Engineer: The target is an archaeal prefoldin beta subunit, and the binder is a 67-residue minibinder.

Target sequence: MVELNLTPHLQEKLEQAQKLQGELEVIVAQRYQLEVSLKEVEKSLEELEKVGDDAPIYKHVGSILVRAKSKDEVKKELEEKKEMLELRIKAVQRQQELLQKKYEEIQREFAAAYGGGAVSG

Starting design: DEESEEEAEELMRELIAIMRRFAAIMREVRKHASDPRSKAIVERLARRFFPRESNELFQRLRRLSSQ

The predicted pose of the binder on its target:
């Protein structure tokens, strides 16, 4: 059995694992919020397609409601927001995957070093 | 100090189990993150993790490992 009396190394790994656990909790909440926002934009695009080209369309500008110049103006804005959200979700997904792999690696390292005994009693 | 070593070994086994459970929960969260119905699932999974207990284990182990 490899001796793990490397106190600074074990303390570093414990700190890293706890930090990664917190980061994973944050990144999951972050991804969820982005996914909700994406679904809202997709729903808005779906409903916009049902509106006639000459129908009045209103959009929020801060706390006020402003009449849009055209359906095409609103569609372009929503498509740009959708593309931005899709890019952010991909970035958060990659970060989530990297954090997960690092956390699991530390867990396996602990299991190999300290978990060699059978589960007893 | 034998009692400290036994406590550290027991706490380490408990921590390994908690980390394994957390990793499994996070893996399930990844699978469901893009589904709008997943909000309740994600929130429920996040709450099932025992952050108070896991944080206490990390802190106790760090204290013991610094001796």
């Amino acid at each position: 059995m490899v001796e793990l009396n490397l106190t600074p190394h074990l303390q570093e790994k414990l700190e890293q694992a706890q930090k990664l656990q917190g980061e994973l909790e944050v990144i999951v909440a972050q991804r969820y919020q982005l996914e909700v926002s994406l679904k809202e934009v997709e729903k808005s695009l779906e409903e916009l397609e049902k509106v006639g080209d000459d129908a009045p369309i209103y959009k929020h500008v801060g706390s006020i409601l402003v009449r849009a110049k055209s359906k095409d103006e609103v569609k372009k804005e929503l498509e740009e927001k959708k593309e931005m959200l899709e890019l952010r979700i991909k970035a958060v997904q990659r970060q989530q995957e990297l954090l997960q792999k690092k956390y699991e690696e530390i867990q396996r390292e602990f299991a190999a070093a300290y978990g060699g005994g059978a589960v007893s009693g | 100090d034998e009692e400290s070593e036994e406590e550290a070994e027991e706490l380490m086994r408990e921590l390994i189990a908690i980390m394994r459970r957390f990793a499994a929960i996070m893996r399930e969260v990844r699978k469901h993150a893009s589904d709008p119905r997943s909000k309740a699932i994600v929130e429920r999974l996040a709450r099932r993790f025992f952050p108070r207990e896991s944080n206490e284990l990390f802190q106790r182990l760090r204290r013991l490992s610094s001796q």

How does the binder sit?

Analyst: Its two helices lie against the target's helices. In the first, Met12, Leu15, Ile16 and Met19 gather around target Phe110, while Phe22 meets target Gln21, Leu24, Glu25 and Tyr103. In the second, Phe58 and Leu61 cover target Leu14. All structures and binding outcomes here are computed, not measured.

Engineer: What do the binder replacements p.Leu15Ile and p.Phe22Leu do?

Analyst: Predicted affinity is much lower, with no reliable pose. Binder Leu15 rests on target Phe110, and Phe22 reaches both target helices. Branching near the backbone or losing the ring could spoil that fit. The starting design remains the template, our best so far.

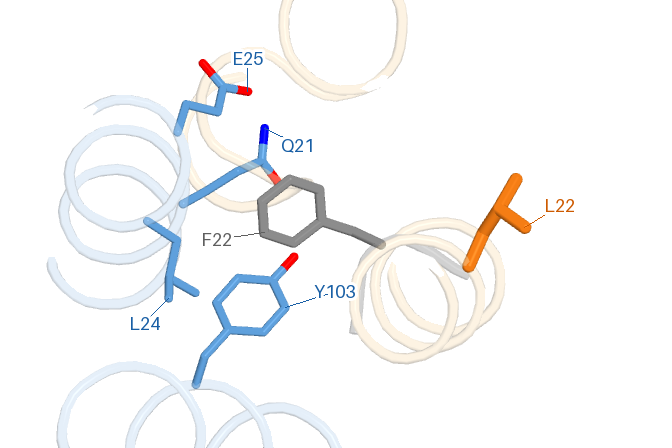
The p.Phe22Leu variant laid onto the earlier pose near target Gln21, Leu24, Glu25 and Tyr103, with the old side chain gray, the new orange and target residues blue. Here and below, any dashes link polar atoms that lie close in one sampled model; the text goes by what most predictions agree on, which may be fewer bonds.

Engineer: And p.Arg20Glu, p.Phe22Leu, p.Arg30Glu and p.Phe58Met?

Analyst: The modelled interaction gets far weaker, and its placement is uncertain. The binder gives up its rings against target Tyr103 and Leu14 while reversing two charges, so the cause can't be separated. The template stays.

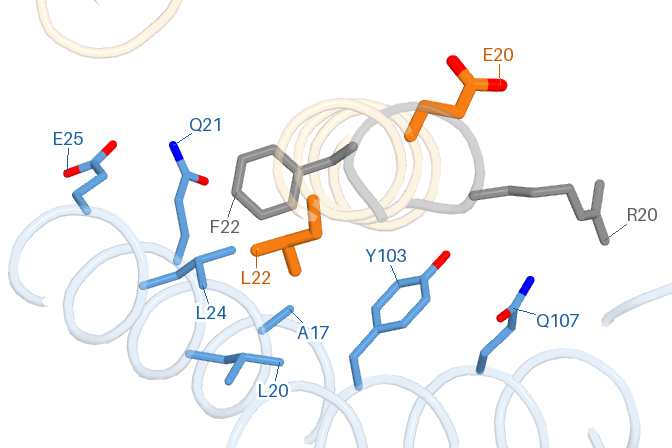
Replacements p.Phe22Leu and p.Arg20Glu with target Leu24, Tyr103 and Gln107.

Engineer: What about p.Ala23Gly, p.Arg30Leu, p.Phe58Ile and p.Leu61Val?

Analyst: Predicted affinity falls sharply, leaving no dependable pose or new template. Smaller side chains at binder 58 and 61 may uncover target Leu14, and glycine may loosen the helix where Ala23's backbone hydrogen-bonds to target Gln100.

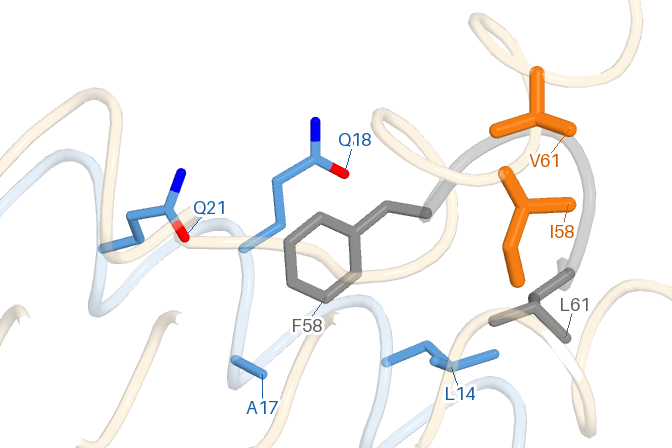
Replacements p.Phe58Ile and p.Leu61Val, laid onto the earlier pose near target Leu14, Ala17 and Gln18.

Engineer: What happens with p.Arg20Gly alone?

Analyst: Predicted affinity is higher, making this the template. Binder Arg20 only grazes target Gln107 and Ala111. With glycine there, binder Ile16 gains a backbone hydrogen bond to Gln107, though Ala23 leaves target Glu104. Removing a long side chain perhaps makes room for that bond.

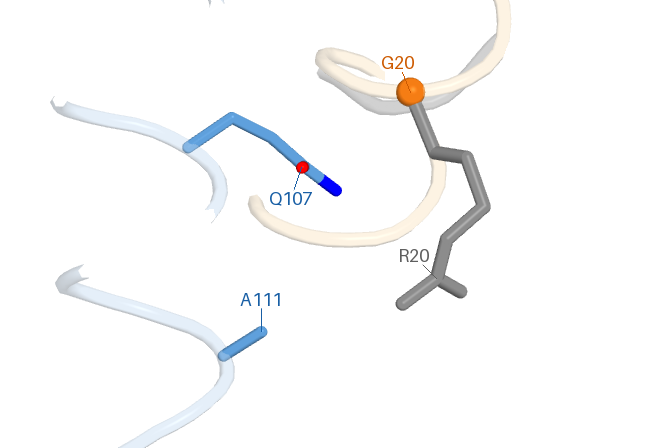
Replacement p.Arg20Gly with target Gln107 and Ala111.

Engineer: How do p.Ala8Leu and p.Ala23Glu fare?

Analyst: The modelled interaction gets much weaker, with no trustworthy pose, so neither is kept. Binder Ala8 hardly reaches the target, but Ala23 sits against target Tyr103. Glutamate there could be crowded, or repelled by target Glu104.

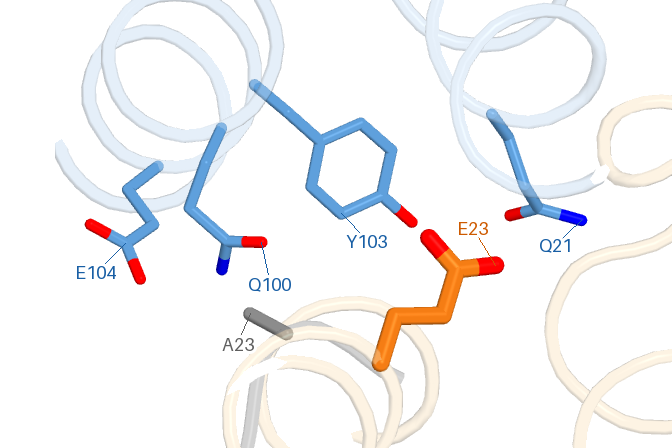
Replacement p.Ala23Glu, laid onto the earlier pose near target Gln100, Tyr103 and Glu104.

Engineer: Suppose we take p.Phe22Gln, p.Arg30Gln and p.Ser34Pro.

Analyst: Predicted affinity is lower, and the template stands. Binder Gln22 hydrogen-bonds to target Tyr103 but lacks the ring's broad packing. Gln30 only brushes target Gln96, and Pro34 loses serine's backbone hydrogen bond to target Lys39. Any of these could contribute.

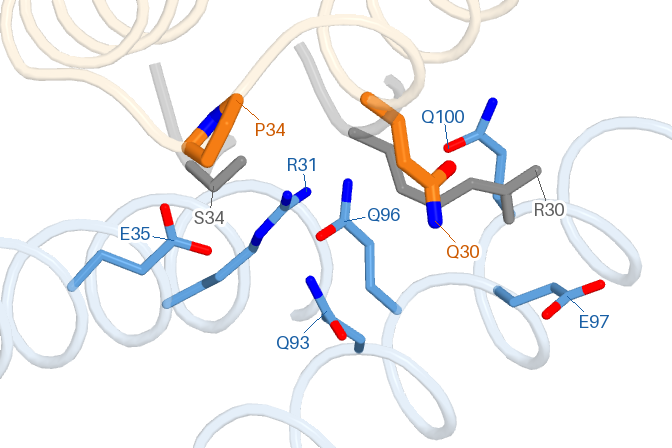
Replacements p.Arg30Gln and p.Ser34Pro with target Arg31, Glu35 and Gln96.

Engineer: And p.Pro51Ser by itself?

Analyst: The modelled interaction gets weaker, so proline stays. Binder Pro51 packs against target Glu25, whereas serine hydrogen-bonds to it. That bond apparently doesn't repay the swap here, perhaps because water competes for it.

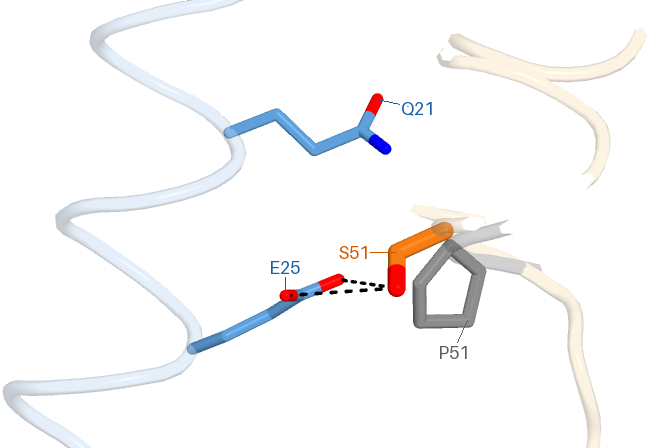
Replacement p.Pro51Ser with target Gln21 and Glu25.

Engineer: What comes of p.Glu5Asp, p.Arg30Asn, p.Asp35Glu and p.Leu61Phe?

Analyst: Predicted affinity is far lower, and all are dropped. Binder Asn30 adds a hydrogen bond to target Arg31, and Phe61 reaches target Leu4 and Leu6. However, binder Asn55 loses its bond to target Gln18, and Arg62 leaves target Leu14, so the larger ring may disturb its neighbours. Binder Asp5 and Glu35 make no lasting contact.

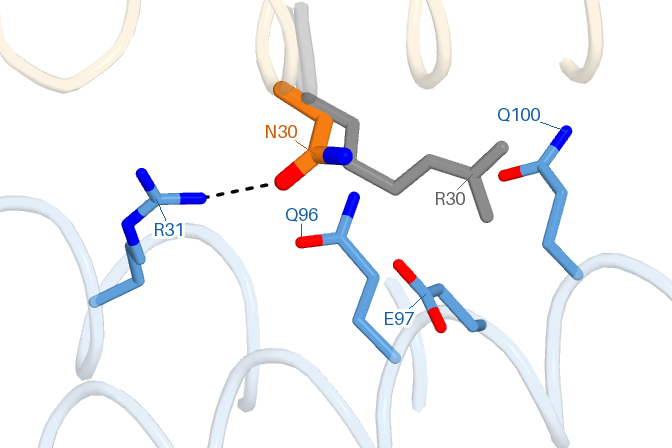
Replacement p.Arg30Asn with target Arg31 and Gln96.

Engineer: How about p.Ala8Val with p.Ile16Val?

Analyst: The modelled interaction gets stronger, and both enter the template. Binder Val16 gives up target Tyr114 but keeps Phe110, Ala111 and the backbone bond to Gln107. Val8 skims Tyr114, and binder Leu15 regains Phe110. The nonpolar cluster may settle better, though neither replacement is isolated.

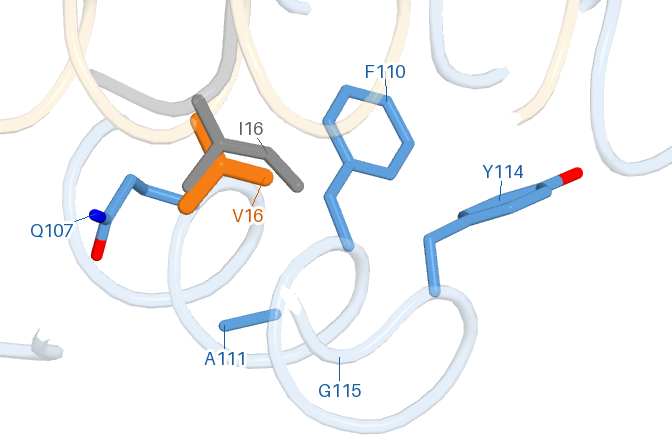
Replacement p.Ile16Val with target Gln107, Phe110, Ala111 and Tyr114.

Engineer: What do p.Met12Tyr and p.Gln67Asn give?

Analyst: Much lower predicted affinity and no convincing pose, so the template holds. Binder Gln67 has no stable contact, whereas flexible Met12 fits among target Leu10, Leu14, Phe110 and Tyr114. A rigid tyrosine in that space is the likelier problem.

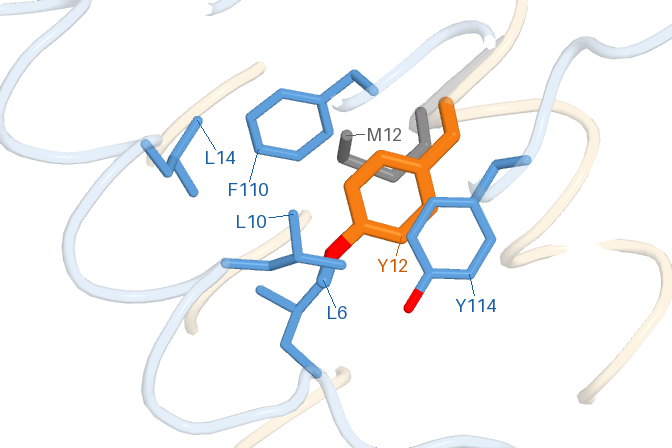
Replacement p.Met12Tyr with target Leu10, Leu14, Phe110 and Tyr114.

Engineer: What does p.Arg30Gln do alone?

Analyst: Predicted affinity is essentially unchanged, as is the template. Either side chain lies against target Gln96, and binder Arg27 gains a salt bridge to target Glu97. This suggests the earlier loss involving Gln30 comes from its companions at binder 22 or 34.

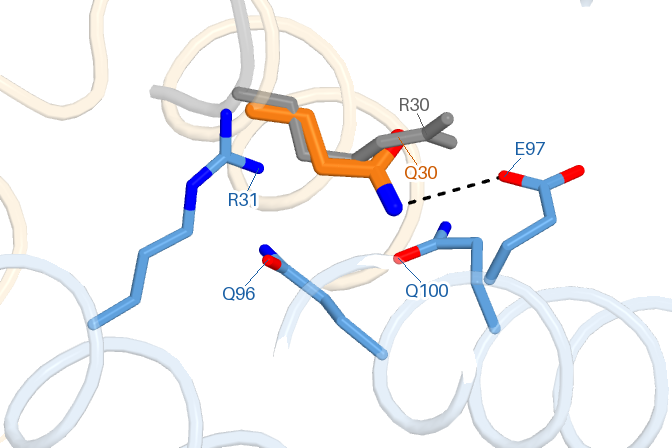
Replacement p.Arg30Gln with target Gln96, Glu97 and Gln100.

Engineer: And a round with p.His32Arg, p.Arg47Leu and p.Pro51Lys?

Analyst: Predicted affinity rises, giving a new template. Binder Arg47 has no lasting contact, but leucine meets target Leu24, Glu25 and Val28, a largely nonpolar patch. Binder Lys51 forms a salt bridge with Glu25, while Arg32 stays clear of the target. The pose also shifts, bringing binder Met26 onto target Gln100, so the credit can't be divided.

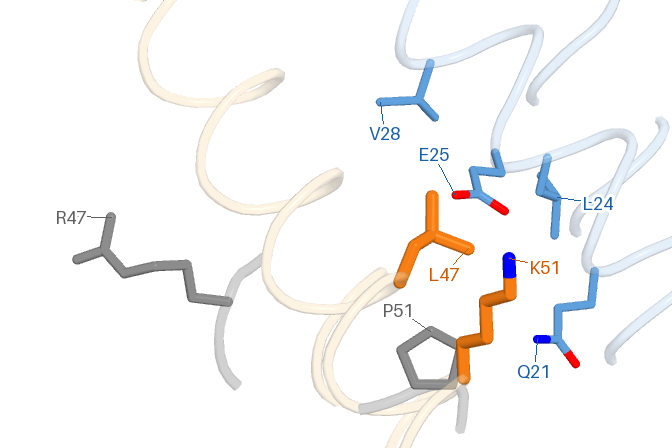
Replacements p.Arg47Leu and p.Pro51Lys near target Gln21, Leu24, Glu25 and Val28, with the old binder laid onto the new pose.

Engineer: What follows from p.Ala33Pro, p.Ile41Gln and p.Lys51Ser?

Analyst: The modelled interaction is about as strong, so we keep the template. Binder Ser51 trades the salt bridge for a hydrogen bond to target Glu25, Gln41 still meets target Tyr32, and position 33 stays uninvolved. The bridge looks dispensable here, perhaps offset by binder Ser54's restored bond to target Gln21.

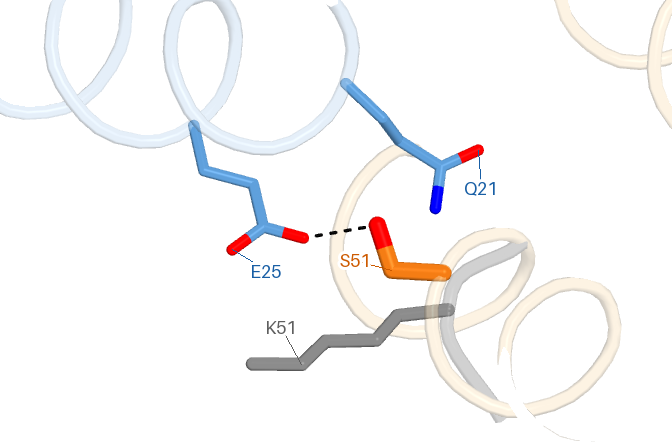
Replacement p.Lys51Ser with target Gln21 and Glu25.

Engineer: Consider p.Val8Leu, p.Gly20Glu, p.Glu43Asp and p.Lys51Ala.

Analyst: Predicted affinity drops steeply, and none carries forward. Binder Glu20 hydrogen-bonds to target Gln107, but Val16's backbone bond to it disappears, consistent with that spot needing room. Shorter Asp43 keeps the salt bridge to target Arg31 yet loses Val28. Ala51 cannot pair with target Glu25, and Leu8 remains peripheral.

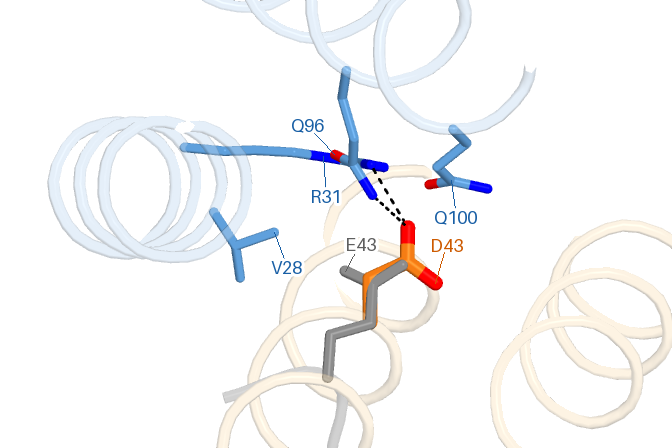
Replacement p.Glu43Asp with target Val28, Arg31 and Gln96.

Engineer: What about p.Met12Ser, p.Val16Tyr and p.Glu43Trp?

Analyst: The modelled interaction gets far weaker and lacks a credible pose, so the template survives. Serine probably leaves a gap beside target Phe110, tyrosine may crowd the same patch, and tryptophan removes an acid paired with target Arg31.

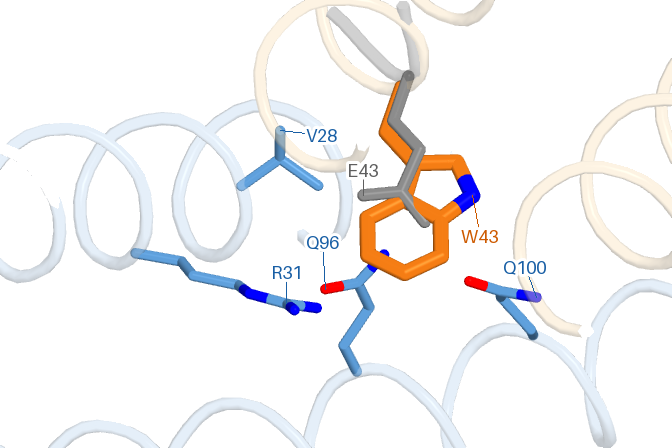
Replacement p.Glu43Trp with target Val28, Arg31 and Gln96.

Engineer: And p.Glu9Lys, p.Arg13Met, p.Lys51Arg and p.Arg62Tyr?

Analyst: Predicted affinity stays about level, with no change of template. Binder Lys9 still touches target Tyr114, Met13 reaches target Gly116, and Arg51 preserves the bridge to target Glu25. Tyr62 adds packing and hydrogen bonds to the target backbone but loses arginine's salt bridge with target Glu15, possibly an even trade.

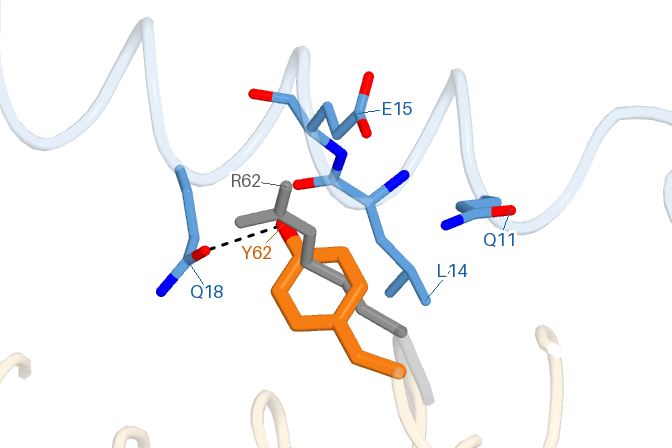
Replacement p.Arg62Tyr with target Gln11, Leu14, Glu15 and Gln18.

Engineer: How do p.Arg30Gln, p.Pro36Phe, p.Glu43Arg and p.Ser65Tyr turn out?

Analyst: The modelled interaction gets stronger, and all join the template. Binder Pro36 meets only target Glu35, whereas phenylalanine also covers Tyr32, Val36 and Lys39. Tyr65 lies on target Thr7 and Gln11 instead of serine's Leu10, and Gln30 stays marginal. Arg43 keeps target Val28 but puts a like charge near Arg31. The new rings plausibly outweigh that repulsion.

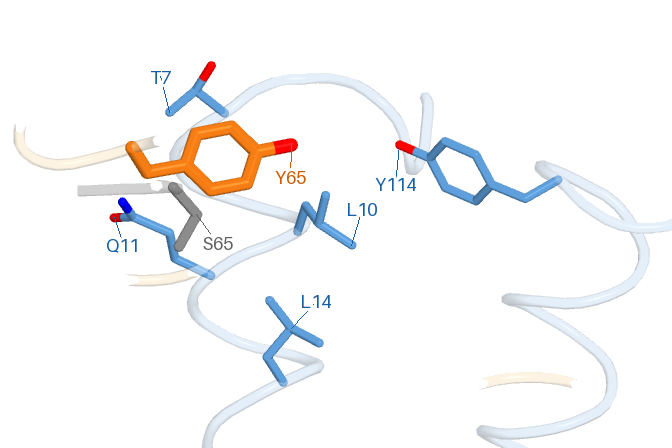
Replacement p.Ser65Tyr with target Thr7, Leu10 and Gln11.

Engineer: What happens with p.Ala40Gly, p.Leu47Trp, p.Phe50Leu and p.Leu61Asn?

Analyst: Predicted affinity is much lower, so these are discarded. Binder Gly40 loses target Tyr32, Trp47 loses target Leu24, and Leu50 drops a faint contact with target Gln21. Asn61 hydrogen-bonds to target Gln11 instead of covering Leu14. The combined loss of nonpolar packing is the likely cause.

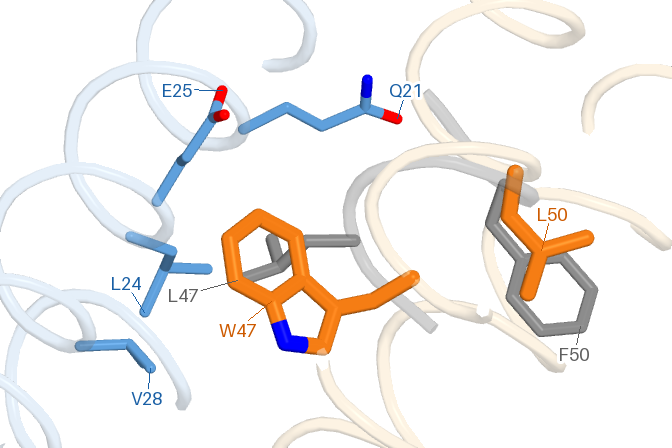
Replacements p.Leu47Trp and p.Phe50Leu with target Gln21, Leu24, Glu25 and Val28.

Engineer: Which design is best overall?

Analyst: The template carrying p.Ala8Val, p.Ile16Val, p.Arg20Gly, p.Arg30Gln, p.His32Arg, p.Pro36Phe, p.Glu43Arg, p.Arg47Leu, p.Pro51Lys and p.Ser65Tyr. Its predicted affinity is far higher than the starting design's, and its interface is confidently modelled.

Final design: DEESEEEVEELMRELVAIMGRFAAIMREVQKRASDFRSKAIVRRLALRFFKRESNELFQRLRRLYSQ

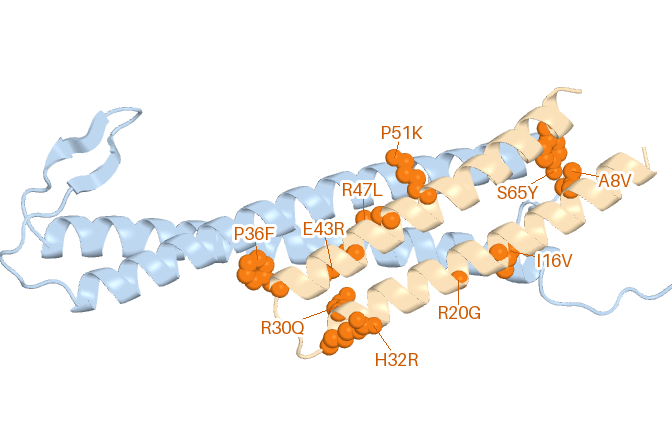
The whole final complex, target pale blue and binder pale orange, with side chains that differ from the start as orange spheres.

Engineer: So what does this target want from a binder?

Analyst: The predictions favor well-fitted nonpolar side chains along both binder helices. That means Met12, Leu15, Val16 and Met19 around target Phe110, Phe22 against target Leu24 and Tyr103, and Phe58 and Leu61 over target Leu14. They also favor leucine at binder 47 beside target Val28, rings at binder 36 and 65, glycine at 20 and alanine at 23.

Polar partners line this surface, with binder Arg27 meeting target Glu97 and Glu104, Lys51 meeting Glu25, and Ser54 and Asn55 meeting Gln21 and Gln18. Binder position 30 tolerates arginine or glutamine.

The predictions argue against removing the rings at binder 22 and 58, putting tyrosine at 12 or 16, placing glutamate at 20 or 23, and trading snug packing for a hydrogen bond. Most of this evidence comes from grouped replacements, so it supports the pattern more firmly than any single choice.